Shaping a minibinder against the RelE toxin

A lone tyrosine stands among the arginines and lysines of our binding site on RelE from Balneolaceae, the mRNA-degrading toxin of the RelBE toxin-antitoxin system.

The target sequence is: MKIIYAISFKKDLSKINDRNTRQQIKRAIQKAKKVDDFKKITNIKSIKGEKNAFRLRAGDYRIGLYLHEDTLELVRVAHRKDIYRLFP

The starting minibinder, 94 residues long, is: HVTEEEKEEFVEKFDKLLTKISKRIKEVAKEGGLTEENLEKVELMFDELLDKADDIMWDVYRIGSKEELYKLENKADDVINEFKKELKEKGLIQ

Here is the predicted structure of the unmutated complex.
């Protein structure tokens, strides 16, 4: 899958300093990149009531993203307690 | 009418409970209280709980009334209790 990183995602990520957390986020993104079909991505779920919005799990963190054809646009990343008020 | 502070209080409490459960599973595994096979089963069941929890937490930010928040609080209690009950029924905890 092709990945686009929104400016908001890059800003969110820059505030996360814990090495293990950053590694878990990187691994989740890398797994999504390796598959050729969105349906093959594990740990991803649609956000109920939102068009083309999904969350990807990375340990205790969530990546809020949009699916555009074959492209994942990563928009936000935050702890699971915080992501719901930030994304979509 | 429900406030954003009330929504955040619920989400924080629910997250703390999920964190406690996760830590307890790890403690039991370290103490040798679970076989590797049973640990895998418990972790898969916990992932399913986390999926349901994510749905509940996203719903919190779409509600507009205290009655709706109360229903989500009950749903959160139900999914946690169902998880614990399944662990007991499968002999994965006492």
């Amino acid at each position: 899958m092709k990945i686009i990183y929104a400016i908001s995602f890059k800003k969110d990520l820059s505030k996360i300093n814990d090495r293990n957390t950053r590694q878990q986020i990187k691994r989740a993104i890398q797994k999504a990149k390796k598959v050729d079909d969105f349906k093959k991505i594990t740990n991803i779920k649609s956000i109920k009531g939102e068009k083309n919005a999904f969350r990807l799990r990375a340990g205790d963190y969530r990546i809020g993203l949009y699916l555009h054809e074959d492209t994942l646009e990563l928009v936000r990343v935050a702890h699971r307690k915080d992501i719901y008020r930030l994304f979509p | 009418h429900v406030t954003e502070e009330e929504k955040e209080e619920f989400v924080e409490k629910f997250d703390k409970l999920l964190t406690k459960i996760s830590k307890r599973i790890k403690e039991v595994a370290k103490e040798g209280g679970l076989t590797e096979e049973n640990l895998e089963k418990v972790e898969l069941m916990f992932d399913e709980l986390l999926d349901k929890a994510d749905d509940i937490m996203w719903d919190v930010y779409r509600i507009g009334s205290k009655e709706e928040l109360y229903k989500l609080e009950n749903k959160a209690d139900d999914v946690i209790n169902e998880f614990k009950k399944e662990l007991k029924e499968k002999g994965l905890i006492q």

All structures here are computed, and every verdict on binding is a prediction from the modelled interface, not a measurement. Each step makes one or more substitutions in the binder's running best and is compared with it.

What does E12D, a shorter acid on helix 1, do? Result: predicted binding is stronger. Binder Glu12 sits near the like charge of target Asp82, whereas Asp12 forms a salt bridge with target Lys81. Trading repulsion for attraction plausibly explains the gain, though contacts also shift elsewhere. E12D is carried forward.

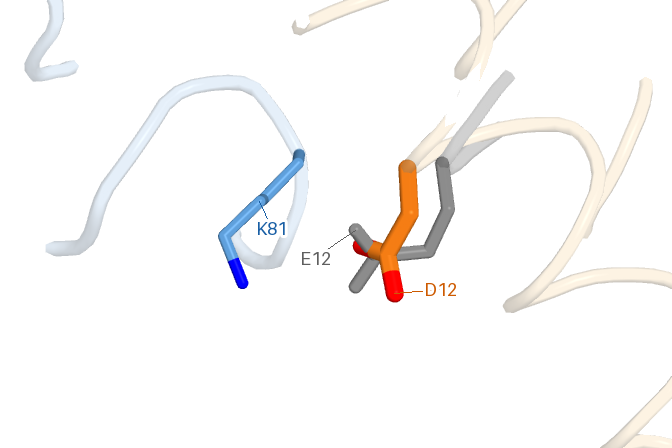
E12D beside target Lys81, with the old side chain gray, the new one orange and the target blue. In every panel, a dashed line is a polar contact in that particular model; the text counts only contacts that most of the models share.

What about D15E, a longer acid on the same helix? Result: predicted affinity falls sharply. Binder Asp15 pairs with target Arg80 and rests against Lys81, but with glutamate the binder cannot be placed reliably. The charge is unchanged, so reach seems to matter. Asp15 stays.

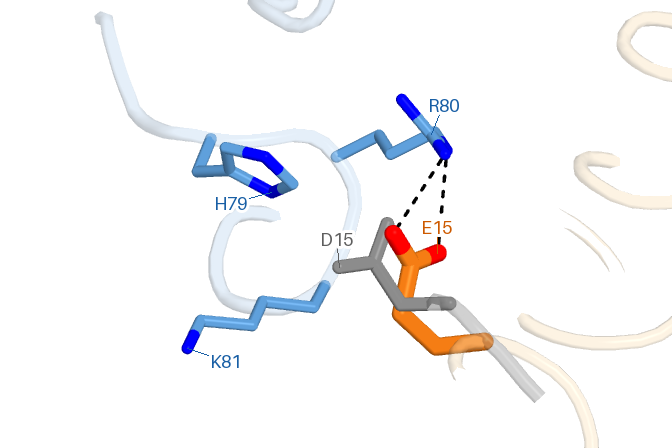
D15E with target His79, Arg80 and Lys81.

How does W58Y, a smaller aromatic on helix 2, fare? Result: it is predicted to boost binding. Binder Trp58 lies against target Ile47, Lys48, Glu50, Tyr84 and Pro88, and hydrogen-bonds to the Lys48 backbone. Tyr58 keeps the contacts with Ile47, Glu50 and Tyr84 and hydrogen-bonds to Glu50 instead. A ring tipped with a hydroxyl may suit this partly nonpolar, partly acidic patch. W58Y joins the running best.

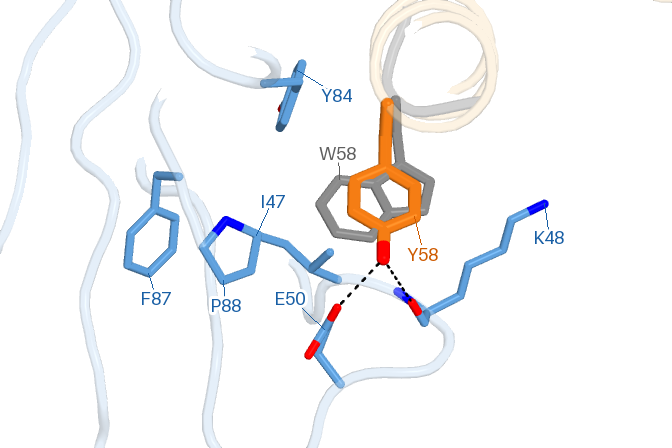
W58Y among target Ile47, Lys48, Glu50, Tyr84 and Pro88.

Does moving a side chain's branch point matter, as in L18I on helix 1? Result: predicted affinity is about the same. Binder Leu18 leans on target Arg80, while isoleucine only grazes it, and binder Tyr58 gains contact with target Lys48. Close packing at position 18 appears dispensable, but the substitution is not kept.

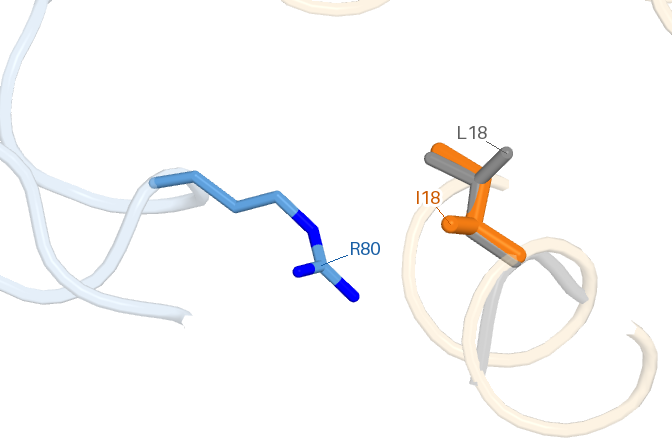
L18I next to target Arg80.

What happens with D15H/D55W/R62I, spanning both helices? Result: the modelled interaction gets much weaker. In the running best, Asp15 and Asp55 pair with target Arg80 and Arg55 respectively, and binder Arg62 hydrogen-bonds to the backbone of target Tyr84. The variant yields no trustworthy complex, so we cannot divide the blame, and it is dropped.

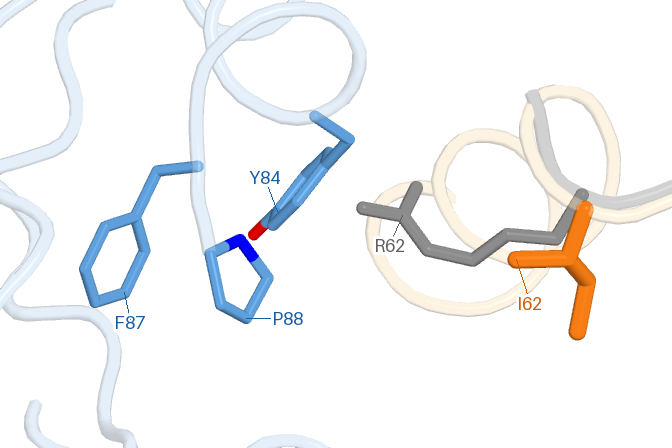
R62I laid onto the earlier design's pose, near target Tyr84, Phe87 and Pro88.

And D51N/D54E/R62S, all on helix 2? Result: predicted binding is far weaker. At binder position 51, a salt bridge to target Arg57 becomes a hydrogen bond. The acid at 54 still pairs with target Arg62 but switches from target Arg55 to Arg57, and binder Ser62 loses the bond to target Tyr84. A disturbed charge network is a likely cause, though no substitution is isolated. None is kept.

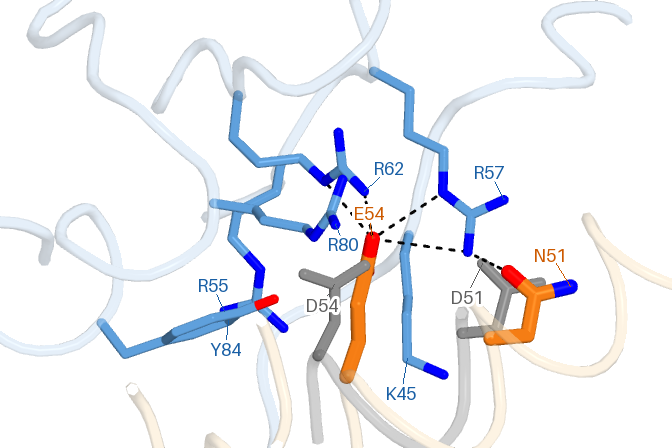
D54E and D51N with target Lys45, Arg55, Arg57, Arg62 and Tyr84.

What if D55N alone removes a charge from helix 2? Result: predicted binding is essentially unchanged. The salt bridge from binder Asp55 to target Arg55 becomes a hydrogen bond, which may suffice because binder Asp54 also pairs with that arginine. The running best stands.

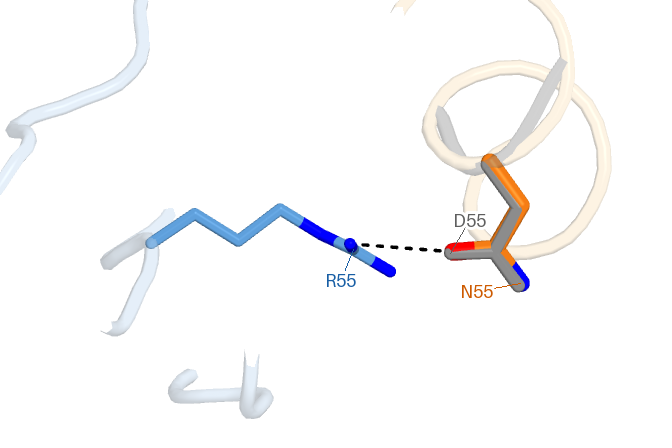
D55N facing target Arg55.

How does helix 2 respond to R62P? Result: predicted affinity is much lower. Proline has no lasting contact with the target, so the bond from binder Arg62 to the target's Tyr84 backbone disappears. Packing also rearranges, with binder Leu50 leaving target Arg57 and binder Val60 meeting Tyr84. Both the lost bond and proline's tendency to distort helices could contribute. The arginine stays.

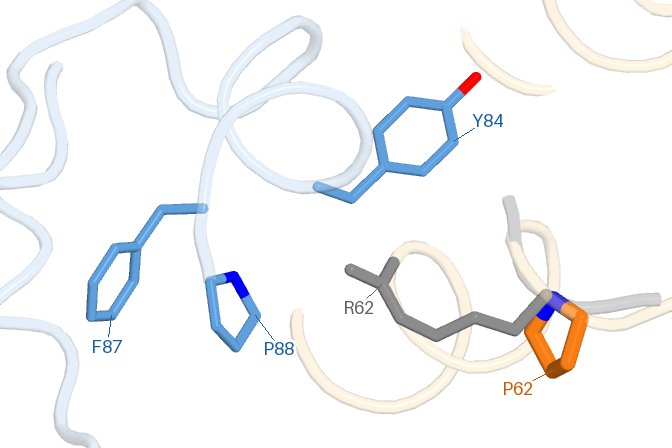
R62P near target Tyr84, Phe87 and Pro88.

What would you expect from E8K/L18F/Y58D? Result: the set is predicted to diminish binding greatly. Binder Lys8 gives up the glutamate's salt bridge to target Arg85, and binder Phe18 only brushes target Arg80. Binder Asp58 pairs with target Arg55 but abandons the ring's contacts with Ile47, Glu50 and Tyr84. The new salt bridge apparently cannot repay the combined losses, and the set is discarded.

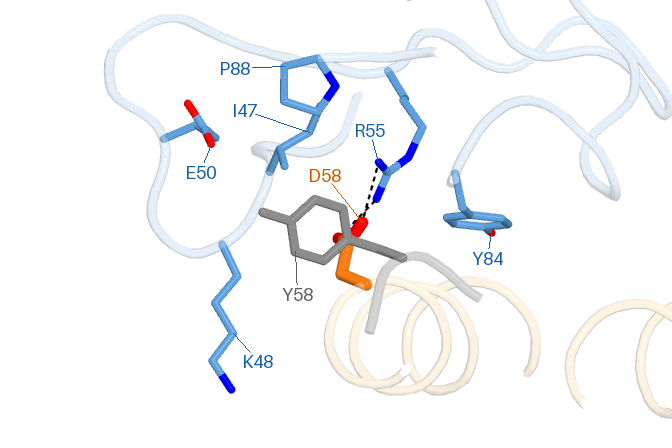
Y58D among target Ile47, Glu50, Arg55 and Tyr84.

What follows from D54K, a charge reversal on helix 2? Result: predicted affinity falls steeply. Binder Asp54 forms salt bridges with target Arg55 and Arg62 and touches Tyr84. With lysine no dependable bound arrangement emerges, presumably because a positive charge now confronts those arginines. Asp54 is retained.

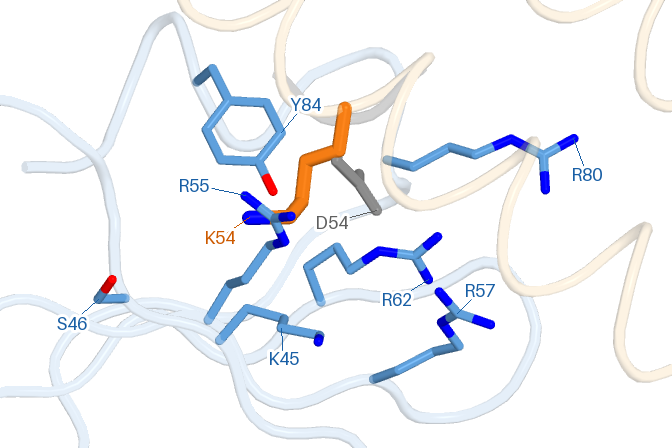
D54K laid onto the earlier design's pose, with target Arg55, Arg57, Arg62 and Tyr84.

Where does E8M/V11A/D55N take us? Result: the modelled interaction gets stronger. On helix 1, Met8 packs against target Arg85 in place of a salt bridge, and Ala11 keeps the valine's contact with target Lys81. Binder Asn55 has no stable partner, and binder Met57 moves from target Arg80 to Lys81. Since D55N alone changes little, the helix 1 substitutions may be responsible, perhaps by fitting the nonpolar stems of these basic residues, but neither is tested alone. All three are carried forward.

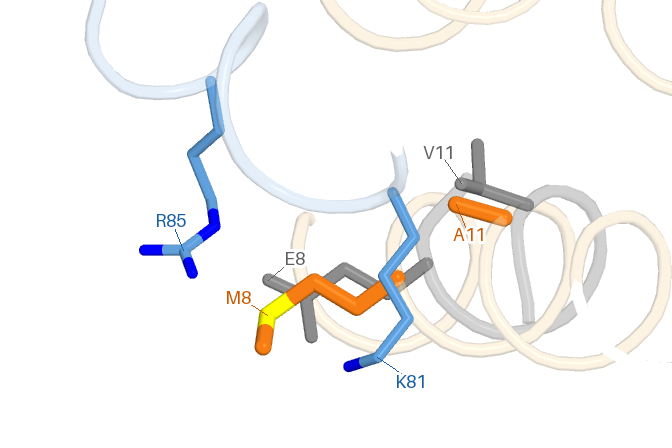
E8M and V11A with target Lys81 and Arg85.

How about E4L/L50R/D51N? Result: predicted binding is much weaker. Binder position 4 hardly reaches target Arg85 either way. Binder Leu50 lies against target Arg57, whereas Arg50 brings positive charge near Arg57 and Arg80. Binder Asn51 loses the aspartate's salt bridges to target Lys45, Arg55 and Arg57. Added repulsion and lost attraction probably act together, and the variant is set aside.

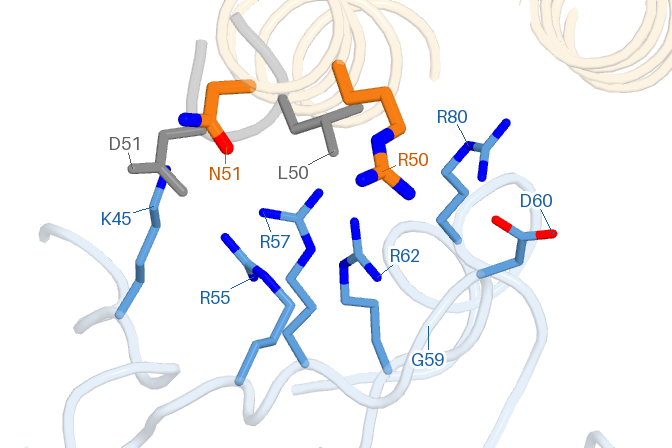
L50R and D51N with target Lys45, Arg55, Arg57 and Arg80.

What does D54E do by itself? Result: predicted affinity is far lower. Binder Glu54 keeps the salt bridges to target Arg55 and Arg62 and even adds a hydrogen bond to Tyr84, while binder Asp47 loses a backbone hydrogen bond with target Arg57. These contacts do not readily explain so large a drop, though the longer chain may fit awkwardly. Aspartate remains.

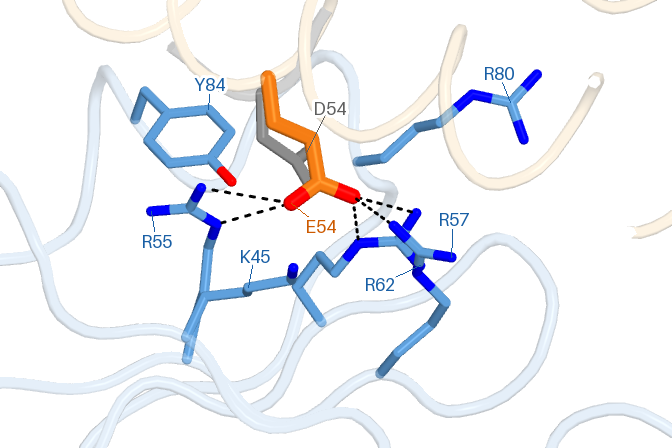
D54E among target Arg55, Arg57, Arg62 and Tyr84.

Does trimming a methyl group from helix 1 with T19S change anything? Result: the modelled interaction holds about level. Either hydroxyl hydrogen-bonds to target Arg80, suggesting that the methyl adds little. The running best keeps Thr19.

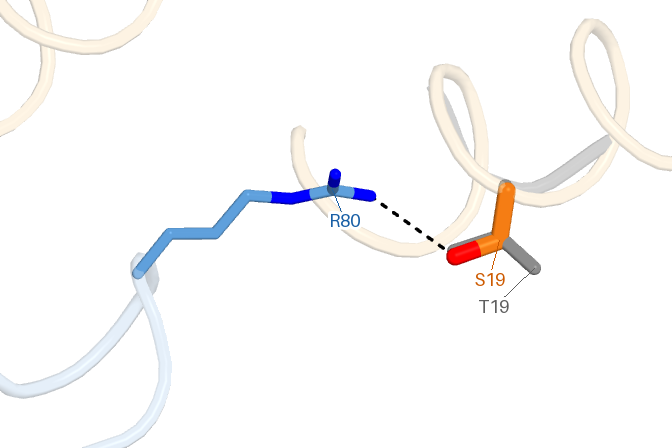
T19S beside target Arg80.

What comes of D15L/L50H/Y58H? Result: it is predicted to diminish binding severely. The binder gives up the acid facing target Arg80, the leucine on target Arg57 and the tyrosine bonded to target Glu50. With no credible complex to inspect, these effects cannot be separated. Nothing is carried forward.

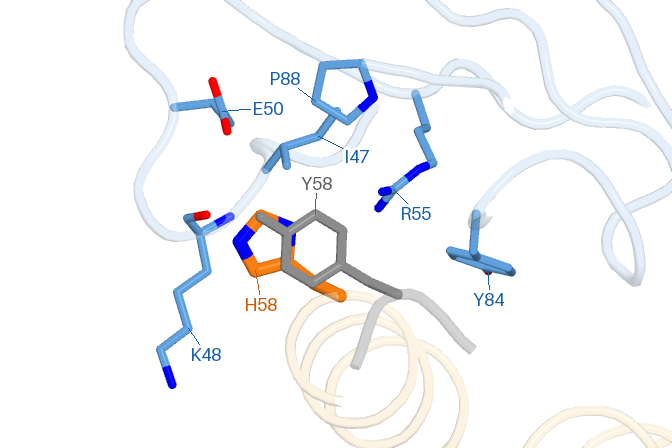
Y58H with target Ile47, Glu50 and Tyr84.

And how does D15E/L18I/Y58H compare? Result: predicted binding is far weaker, again without a reliable placement. Binder Leu18 scarcely meets target Arg80 in the running best, whereas Asp15 and Tyr58 are both well engaged. D15E could account for the loss, given its earlier effect alone, so histidine at 58 cannot be judged separately. This variant is dropped too.

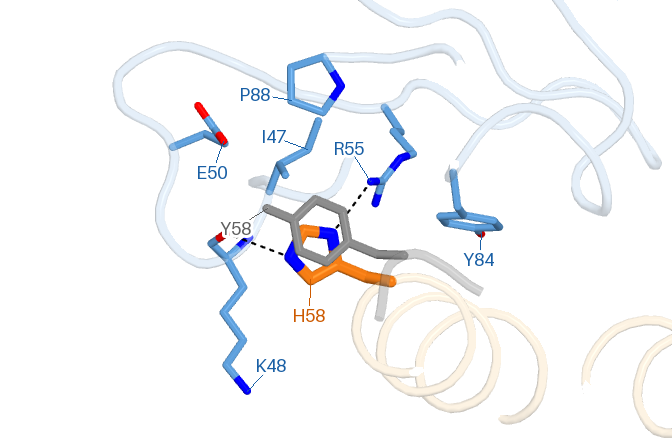
Y58H in this variant, near target Ile47, Lys48, Glu50 and Tyr84.

The best design overall carries E8M/V11A/E12D/D55N/W58Y. Its interface is modelled with confidence, and its predicted binding is far stronger than that of the starting design.

Its sequence is: HVTEEEKMEFADKFDKLLTKISKRIKEVAKEGGLTEENLEKVELMFDELLDKADNIMYDVYRIGSKEELYKLENKADDVINEFKKELKEKGLIQ

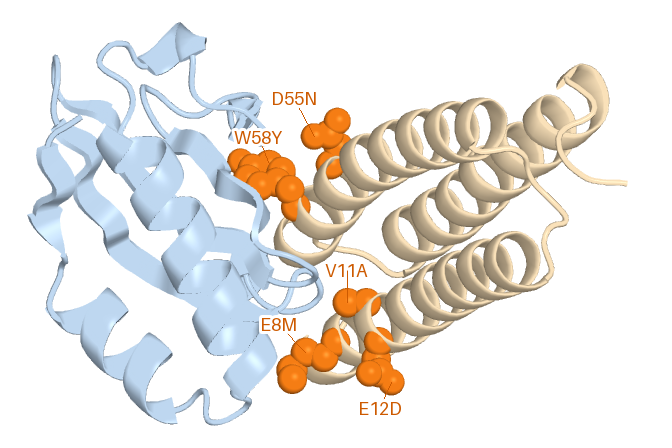
The final complex, with the target pale blue, the binder pale orange and the side chains that differ from the start as orange spheres.

So what does this target want? The predictions favor short acids set against its basic residues, most clearly binder Asp15 against target Arg80 and binder Asp54 against target Arg55 and Arg62. Binder Asp12 adds a pairing with target Lys81. Binder Asp47 and Asp51 extend the network around target Arg57, though neither is tested alone.

They also favor tyrosine at binder position 58, against target Ile47, Glu50 and Tyr84, and arginine at binder position 62, reaching the backbone of that same Tyr84. Nonpolar side chains at binder positions 8, 11, 50 and 57 supply packing in the best model, while positions 18, 19 and 55 tolerate conservative changes. The predictions argue against lengthening the acids at 15 and 54, putting proline at 62, and placing positive charge opposite the target's arginines.